The target is Plasmid stabilization system protein.

Target sequence: MPPYRISNAARADIVDILRLSQTQFGDQARQRYQALILAALQAIADTPYRIGSHDRDELAPGLRSYHLIYSRQQAKQTHGTVKSPRHIVFYRVANDDVIEVVRLLHDAMEVQLHLPND

Starting nanobody, numbered sequentially along the chain: EVQLVESGGGLVQPGGSLRLSCAASGFTISKAEMAWYRQAPGKGRELVAGITTKGYTYYADSVKGRFTISRDNAKNTLYLQMNSLRPEDTAVYYCAALVRLGPSLSSFRTYWGQGTLVTVSS

The two are predicted to dock like this:
Amino acid sequence: MPPYRISNAARADIVDILRLSQTQFGDQARQRYQALILAALQAIADTPYRIGSHDRDELAPGLRSYHLIYSRQQAKQTHGTVKSPRHIVFYRVANDDVIEVVRLLHDAMEVQLHLPND
Amino acid sequence: EVQLVESGGGLVQPGGSLRLSCAASGFTISKAEMAWYRQAPGKGRELVAGITTKGYTYYADSVKGRFTISRDNAKNTLYLQMNSLRPEDTAVYYCAALVRLGPSLSSFRTYWGQGTLVTVSS
């Protein structure tokens, strides 16, 4: 089970997603989204080339993407799970088998504008 | 040697059912992430359903509620139960396995079967 680390940009993304979810839909919605994000991060750390992930070398060298929708069942809680998740995790498999979480972006965003310059 | 052999395809009327099988050899399916993909004529290959090593499942929106992925670890076989079939389900269905070949995270490899044809037509 390799560890993961979360970039400062990705931490800000997570905070923004959870704050918006709570503001618009309440604390239980925030908890479901938090569980979904955690499940997705655990999934890519365990199986970084998993079905539902994609090689995104066209955006940046070594970049991969994974849509949160593929972790819905793993994230299921007593009150359900997020029904229509709209966010994508962008990450890399770094040296020493560490997962670097680069961003969490809405699937409608123009991704190139939101990645670190390389 | 990793092999995936699909079976169970055929001609079926709309509203009918089929059960696809994928017999796996050369690896233990409970240690691999497994999936069904399909490819209709003139279209790209699309994910239909998947099952993780821990048994969590996921489905394309177009098949949710109608298709069920499962596996029988004792028979080393993956299944796709397809109910309420529609003409748009017509495609070649492929079994896929994501197999870990070594201890590094970069040691995963995807293997594909040869496919089985499903035709849904009156």
């Amino acid at each position: 089970m390799p560890p993961y680390r979360i970039s400062n940009a990705a931490r800000a993304d997570i905070v923004d997603i959870l704050r918006l979810s709570q503001t618009q839909f309440g604390d239980q919605a925030r908890q479901r989204y938090q569980a979904l994000i955690l499940a997705a991060l655990q999934a890519i750390a365990d199986t970084p080339y998993r079905i539902g992930s994609h090689d995104r070398d066209e955006l940046a060298p070594g970049l991969r993407s994974y849509h949160l929708i593929y972790s819905r069942q793993q994230a299921k809680q007593t009150h359900g799970t997020v029904k229509s998740p709209r966010h994508i995790v962008f990450y890399r498999v770094a040296n020493d088998d560490v997962i670097e979480v680069v961003r969490l972006l809405h699937d409608a965003m123009e991704v190139q504008l939101h990645l670190p310059n390389d | 040697e990793v092999q995936l052999v699909e079976s169970g395809g055929g001609l079926v009327q709309p509203g009918g059912s089929l059960r696809l099988s994928c017999a796996a050899s050369g690896f233990t399916i409970s240690k691999a992430e497994m999936a069904w993909y399909r490819q209709a004529p003139g279209k790209g290959r699309e994910l239909v359903a998947g099952i993780t090593t821990k048994g969590y499942t996921y489905y394309a929106d177009s098949v949710k509620g109608r298709f069920t992925i499962s596996r029988d670890n004792a028979k080393n076989t993956l299944y796709l139960q397809m109910n309420s079939l529609r003409p748009e389900d017509t495609a070649v269905y492929y079994c896929a396995a994501l197999v870990r070949l070594g201890p590094s995270l970069s040691s995963f490899r995807t293997y594909w079967g040869q496919g089985t044809l499903v035709t849904v037509s009156s």

Every structure and binding outcome here is a computed prediction, and none comes from measurement.

What does L105→F do in the binder's CDR3, where leucine rests against target P2, P48, V93, D97 and I99 and its backbone hydrogen-bonds to D97?

Result: The variant is predicted to bind more tightly and becomes the running best. Phenylalanine keeps the packing partners except P2, although the hydrogen bonds from binder positions 104 and 105 to target D97 disappear. The larger ring may compensate by covering this mostly nonpolar patch more fully.

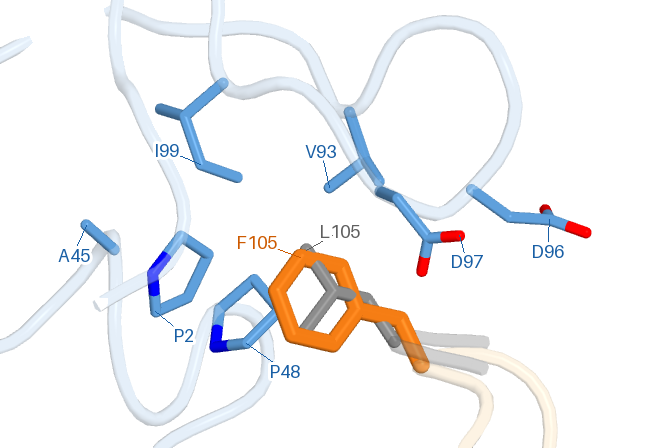
L105→F beside target P48, V93, D97 and I99, with the old side chain gray, the new one orange and target residues blue. Throughout, dashed lines are the polar contacts of just the one model drawn; the text goes by what most predictions agree on, which may be fewer bonds.

What happens with F105→S and S106→G in CDR3, where F105 covers that patch and S106 has no lasting target contact?

Result: The predicted effect is strongly negative, and no reliable binding arrangement emerges. Losing the ring probably removes useful packing, and glycine may loosen the loop, but the two effects cannot be separated.

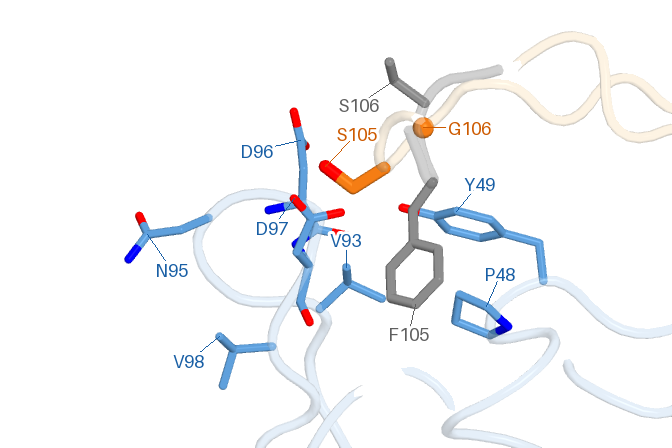
F105→S and S106→G laid onto the earlier pose, near target P48, Y49, V93 and D97.

How does F108→L fare, changing a CDR3 ring that lies against target T47, P48 and Y49?

Result: By the model, this variant is far less likely to bind. Its placement on the target is uncertain. Leucine is also hydrophobic, which suggests that the target's proline and tyrosine favor a broad, flat partner.

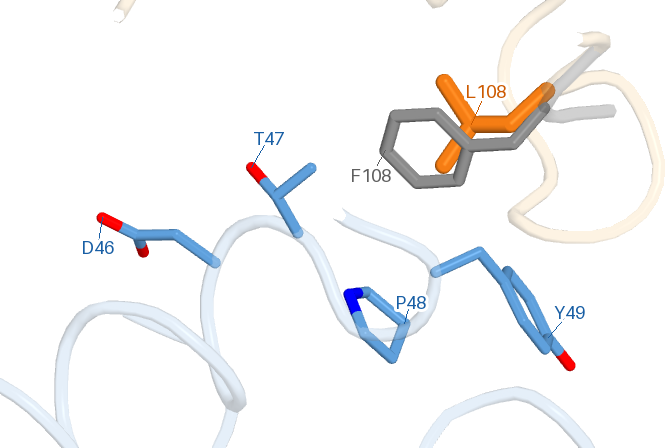
F108→L laid onto the earlier pose, near target T47, P48 and Y49.

What follows from R100→N in CDR3, where arginine only grazes target D46?

Result: A much weaker binder is expected, with no dependable pose. So slight a contact does not explain the drop, though the arginine's positive charge may attract the aspartate from a distance.

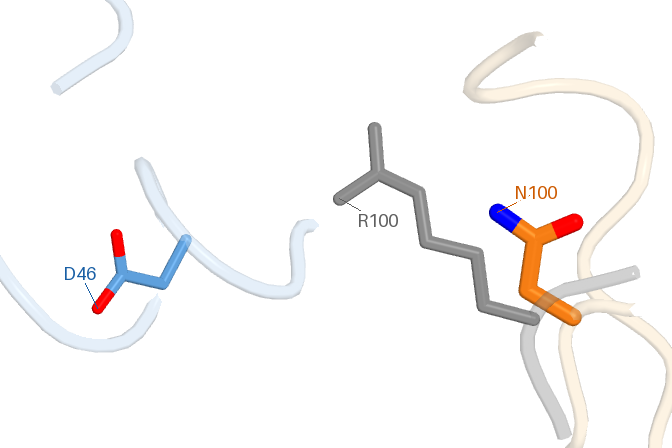
R100→N laid onto the earlier pose, near target D46.

What about Y56→F in CDR2, where tyrosine leans on Q73 and Q74 in a target helix?

Result: Predicted binding is essentially unchanged, and the running best keeps Y56. Phenylalanine meets the same glutamines, so the hydroxyl appears to add little.

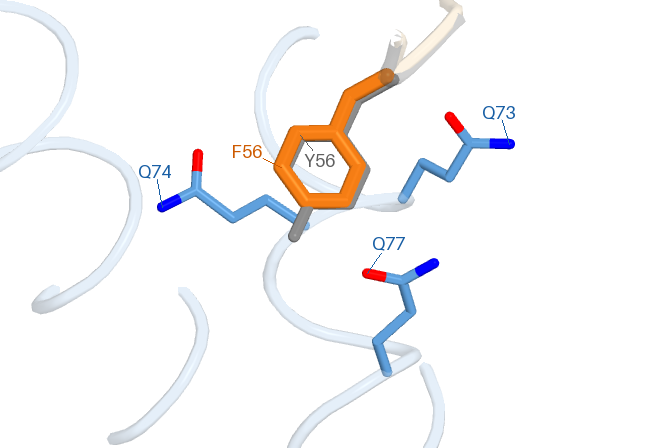
Y56→F beside target Q73 and Q74.

How do Y56→K and Y58→K act together, replacing CDR2 rings that touch target Q73 and Q74, and I51 and Y70, respectively?

Result: The variant is predicted to bind far more weakly and cannot be placed with confidence. Flexible, charged lysines probably substitute poorly for the rings' packing, though either mutation could be responsible.

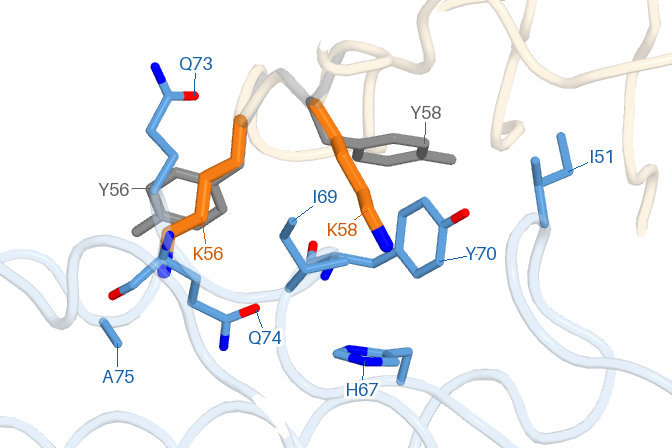
Y56→K and Y58→K laid onto the earlier pose, near target I51, Y70, Q73 and Q74.

What does E33→T do in CDR1, where glutamate sits against target R50 and I51, forming a salt bridge to R50 and a hydrogen bond to the I51 backbone?

Result: Binding becomes much less likely, by the model, and no convincing complex forms. Threonine cannot make the salt bridge and is probably too short to reach the target backbone.

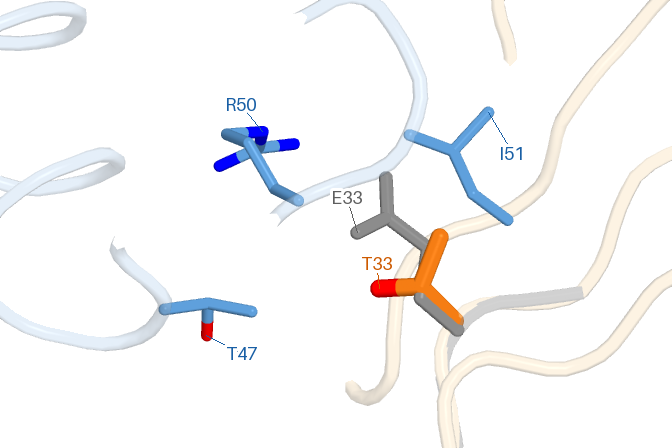
E33→T laid onto the earlier pose, near target R50 and I51.

What if Y56→T accompanies F105→M, changing the ring beside target Q73 and Q74 and the ring on target P48, V93, D97 and I99?

Result: This pair has a large negative predicted effect, leaving the pose unresolved. Threonine offers less surface and methionine is more flexible than a ring, so packing may suffer at either site.

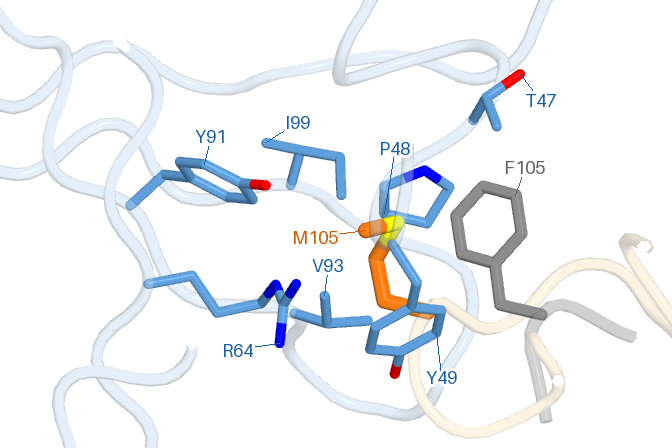
F105→M laid onto the earlier pose, near target P48, V93 and I99.

What comes of E33→Y with Y58→M, where glutamate pairs with target R50 and tyrosine touches target I51 and Y70?

Result: The variant is expected to be a far weaker binder. It has no trustworthy pose. Losing the salt bridge is a plausible cause, in line with E33→T, but methionine's share is unknown.

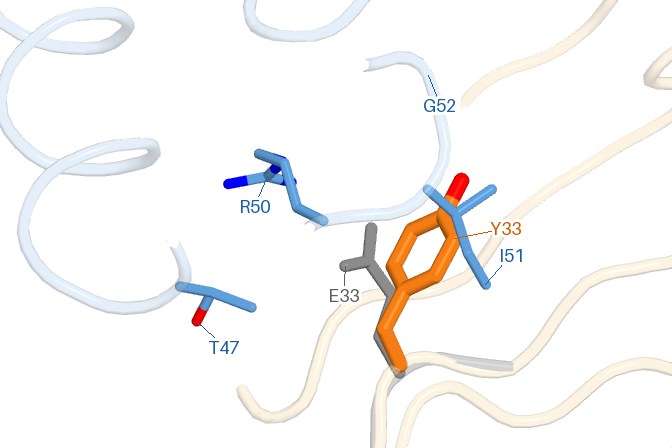
E33→Y laid onto the earlier pose, near target R50, I51 and G52.

How does A35→I fare in CDR1, where alanine's methyl group meets target I51?

Result: Much weaker binding is predicted, without a settled position on the target. The space beside target I51 may be too tight for a larger, branched side chain.

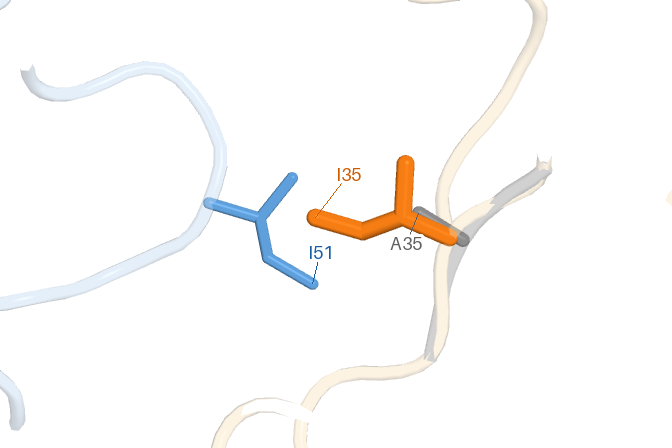
A35→I laid onto the earlier pose, near target I51.

What happens when E33→Y joins F105→I, altering the partner of target R50 and the ring on the patch around target V93?

Result: By the model, the variant is much less likely to bind, and its contacts cannot be read reliably. The charge pair is again removed, and isoleucine, which branches close to the backbone, may also fit the patch poorly. Neither effect is isolated.

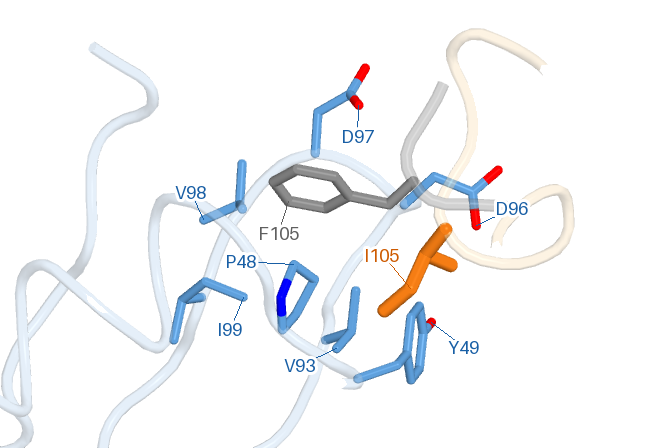
F105→I laid onto the earlier pose, near target P48, V93, D97 and I99.

What does F105→Q do on its own, replacing the ring that contacts target P48, V93, D97 and I99?

Result: The predicted effect is sharply negative. No reliable interface remains, probably because a polar amide is costly to bury against proline, valine and isoleucine.

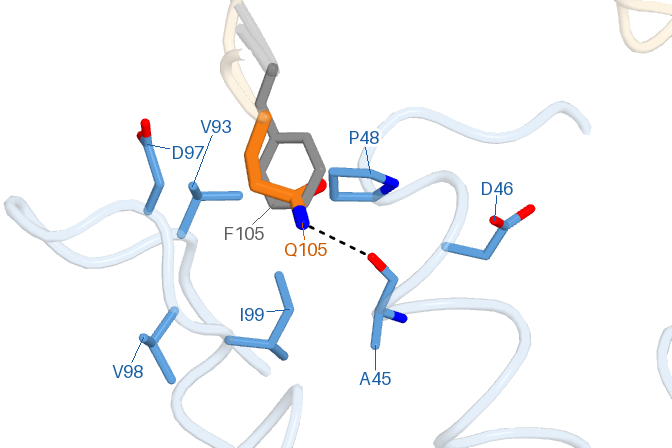
F105→Q with target P48, V93, D97 and I99.

And what of F105→E, replacing the same ring on the same target patch?

Result: This variant is predicted to bind far more weakly, with no well-defined pose. Glutamate would bring a charge onto a largely nonpolar surface and may also repel target D97.

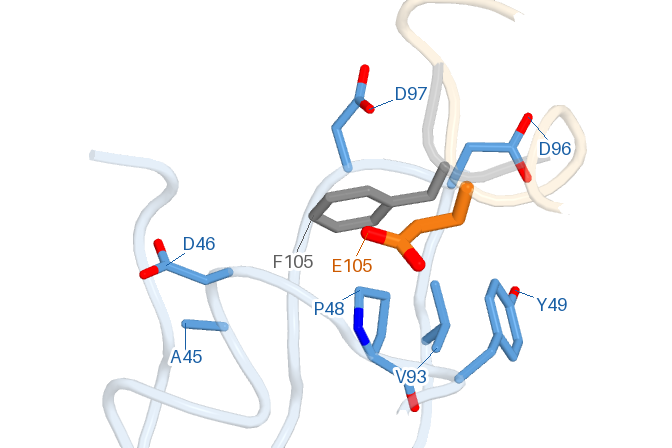
F105→E laid onto the earlier pose, near target P48, V93 and D97.

What follows from Y58→I in CDR2, where tyrosine lies against target I51 and Y70?

Result: A stronger binder is expected, and I58 joins F105 in the running best. Isoleucine keeps both partners, while in CDR3 the binder's S104 regains its hydrogen bond to target D97. A compact hydrophobic side chain may fit here more neatly, though the restored bond could also contribute.

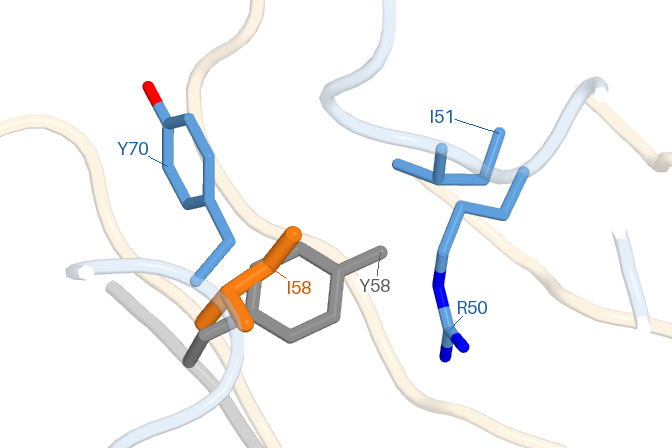
Y58→I beside target R50, I51 and Y70.

How does Y56→I fare, exchanging the nearby ring that rests on target Q73 and Q74?

Result: The predicted effect is negative, so Y56 stays. Isoleucine still touches both glutamines, but the binder's T57 loses a hydrogen bond to target Q73. An aromatic ring may hold this stretch of CDR2 in better register with the helix.

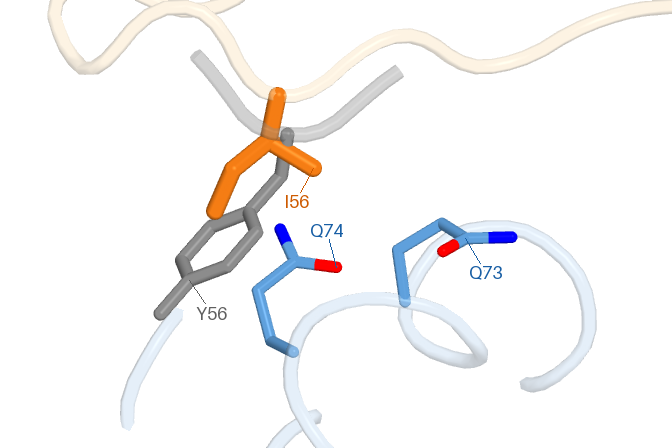
Y56→I beside target Q73 and Q74.

What do A35→F and R100→L do together, where alanine contacts target I51 and arginine brushes target D46?

Result: Binding is far less likely, by the model, and the nanobody finds no convincing placement. Crowding at position 35 and lost charge at 100 are both plausible, given the single mutations at these sites.

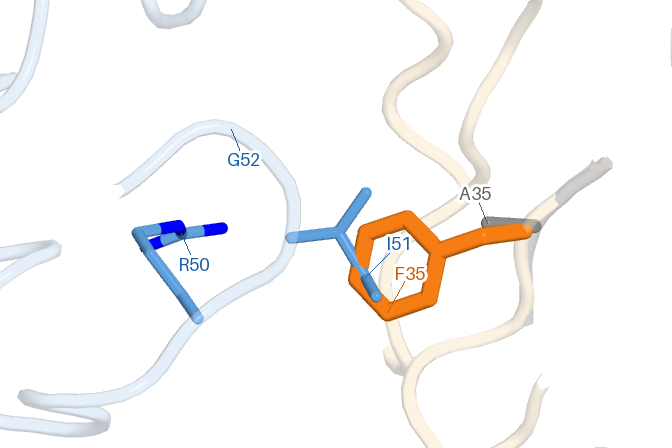
A35→F laid onto the earlier pose, near target R50, I51 and G52.

What comes of I29→F with F105→L, where I29 in CDR1 makes no lasting target contact, and F105 covers target P48, V93, D97 and I99, now with a backbone hydrogen bond to D97?

Result: The pair is predicted to bind more tightly, and both mutations enter the running best. Leucine keeps those contacts and adds target V98, while F29 has no steady partner on the target. Since leucine ranked below phenylalanine earlier, F29 may help by shaping CDR1, or the preference may shift with I58 present. Neither mutation can take the credit alone.

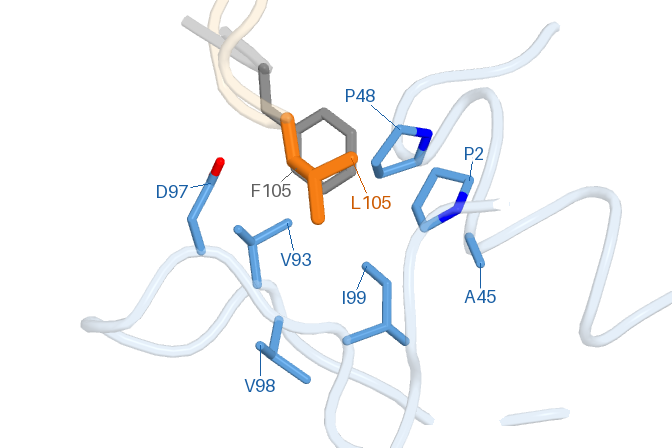
F105→L beside target P48, V93, D97, V98 and I99.

What does S106→P do in CDR3, where serine now lightly touches target Y49, V93 and D97?

Result: The variant is expected to be a weaker binder, and S106 is kept. Proline makes no steady target contact, and the binder's S104 loses its hydrogen bond to target D97. Proline's constrained backbone may bend the loop away from that bond.

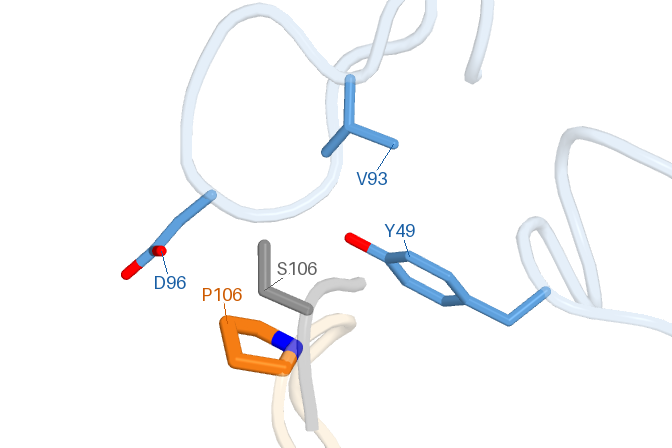
S106→P near target Y49, V93 and D96.

The best design overall carries I29→F and Y58→I, with position 105 back at its starting leucine. It is predicted to bind much more tightly than the starting nanobody.

Final sequence: EVQLVESGGGLVQPGGSLRLSCAASGFTFSKAEMAWYRQAPGKGRELVAGITTKGYTIYADSVKGRFTISRDNAKNTLYLQMNSLRPEDTAVYYCAALVRLGPSLSSFRTYWGQGTLVTVSS

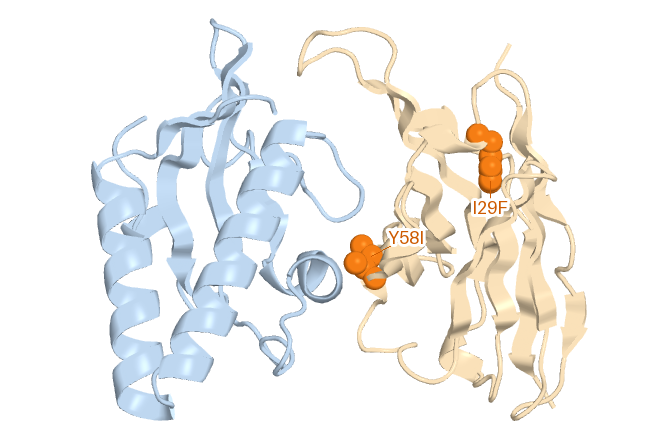
The final complex, with the target pale blue, the binder pale orange and side chains that differ from the start as orange spheres.

What does this target want from a binder?

Along the target loop from T47 to I51, the predictions favor a glutamate at binder position 33 to pair with target R50, a small alanine at 35 against target I51, and an aromatic ring at 108. The binder's framework L47 and CDR3 L98 also touch this loop, though neither is varied. Arginine is favored at binder position 100, where it hydrogen-bonds to the backbone of target D46 in the final design.

At the target helix bearing Y70, Q73 and Q74, the predictions favor an aromatic residue at binder position 56 and isoleucine at 58, with T57 supplying hydrogen bonds between them. On the patch formed by target P48, V93 and I99, they favor leucine or phenylalanine at binder position 105, with the neighboring S104 able to reach target D97.

The changes to avoid, by the model, are polar or charged side chains at binder position 105, extra bulk at 35, loss of the charges at 33 and 100, loss of the rings at 56 and 108, and proline at 106.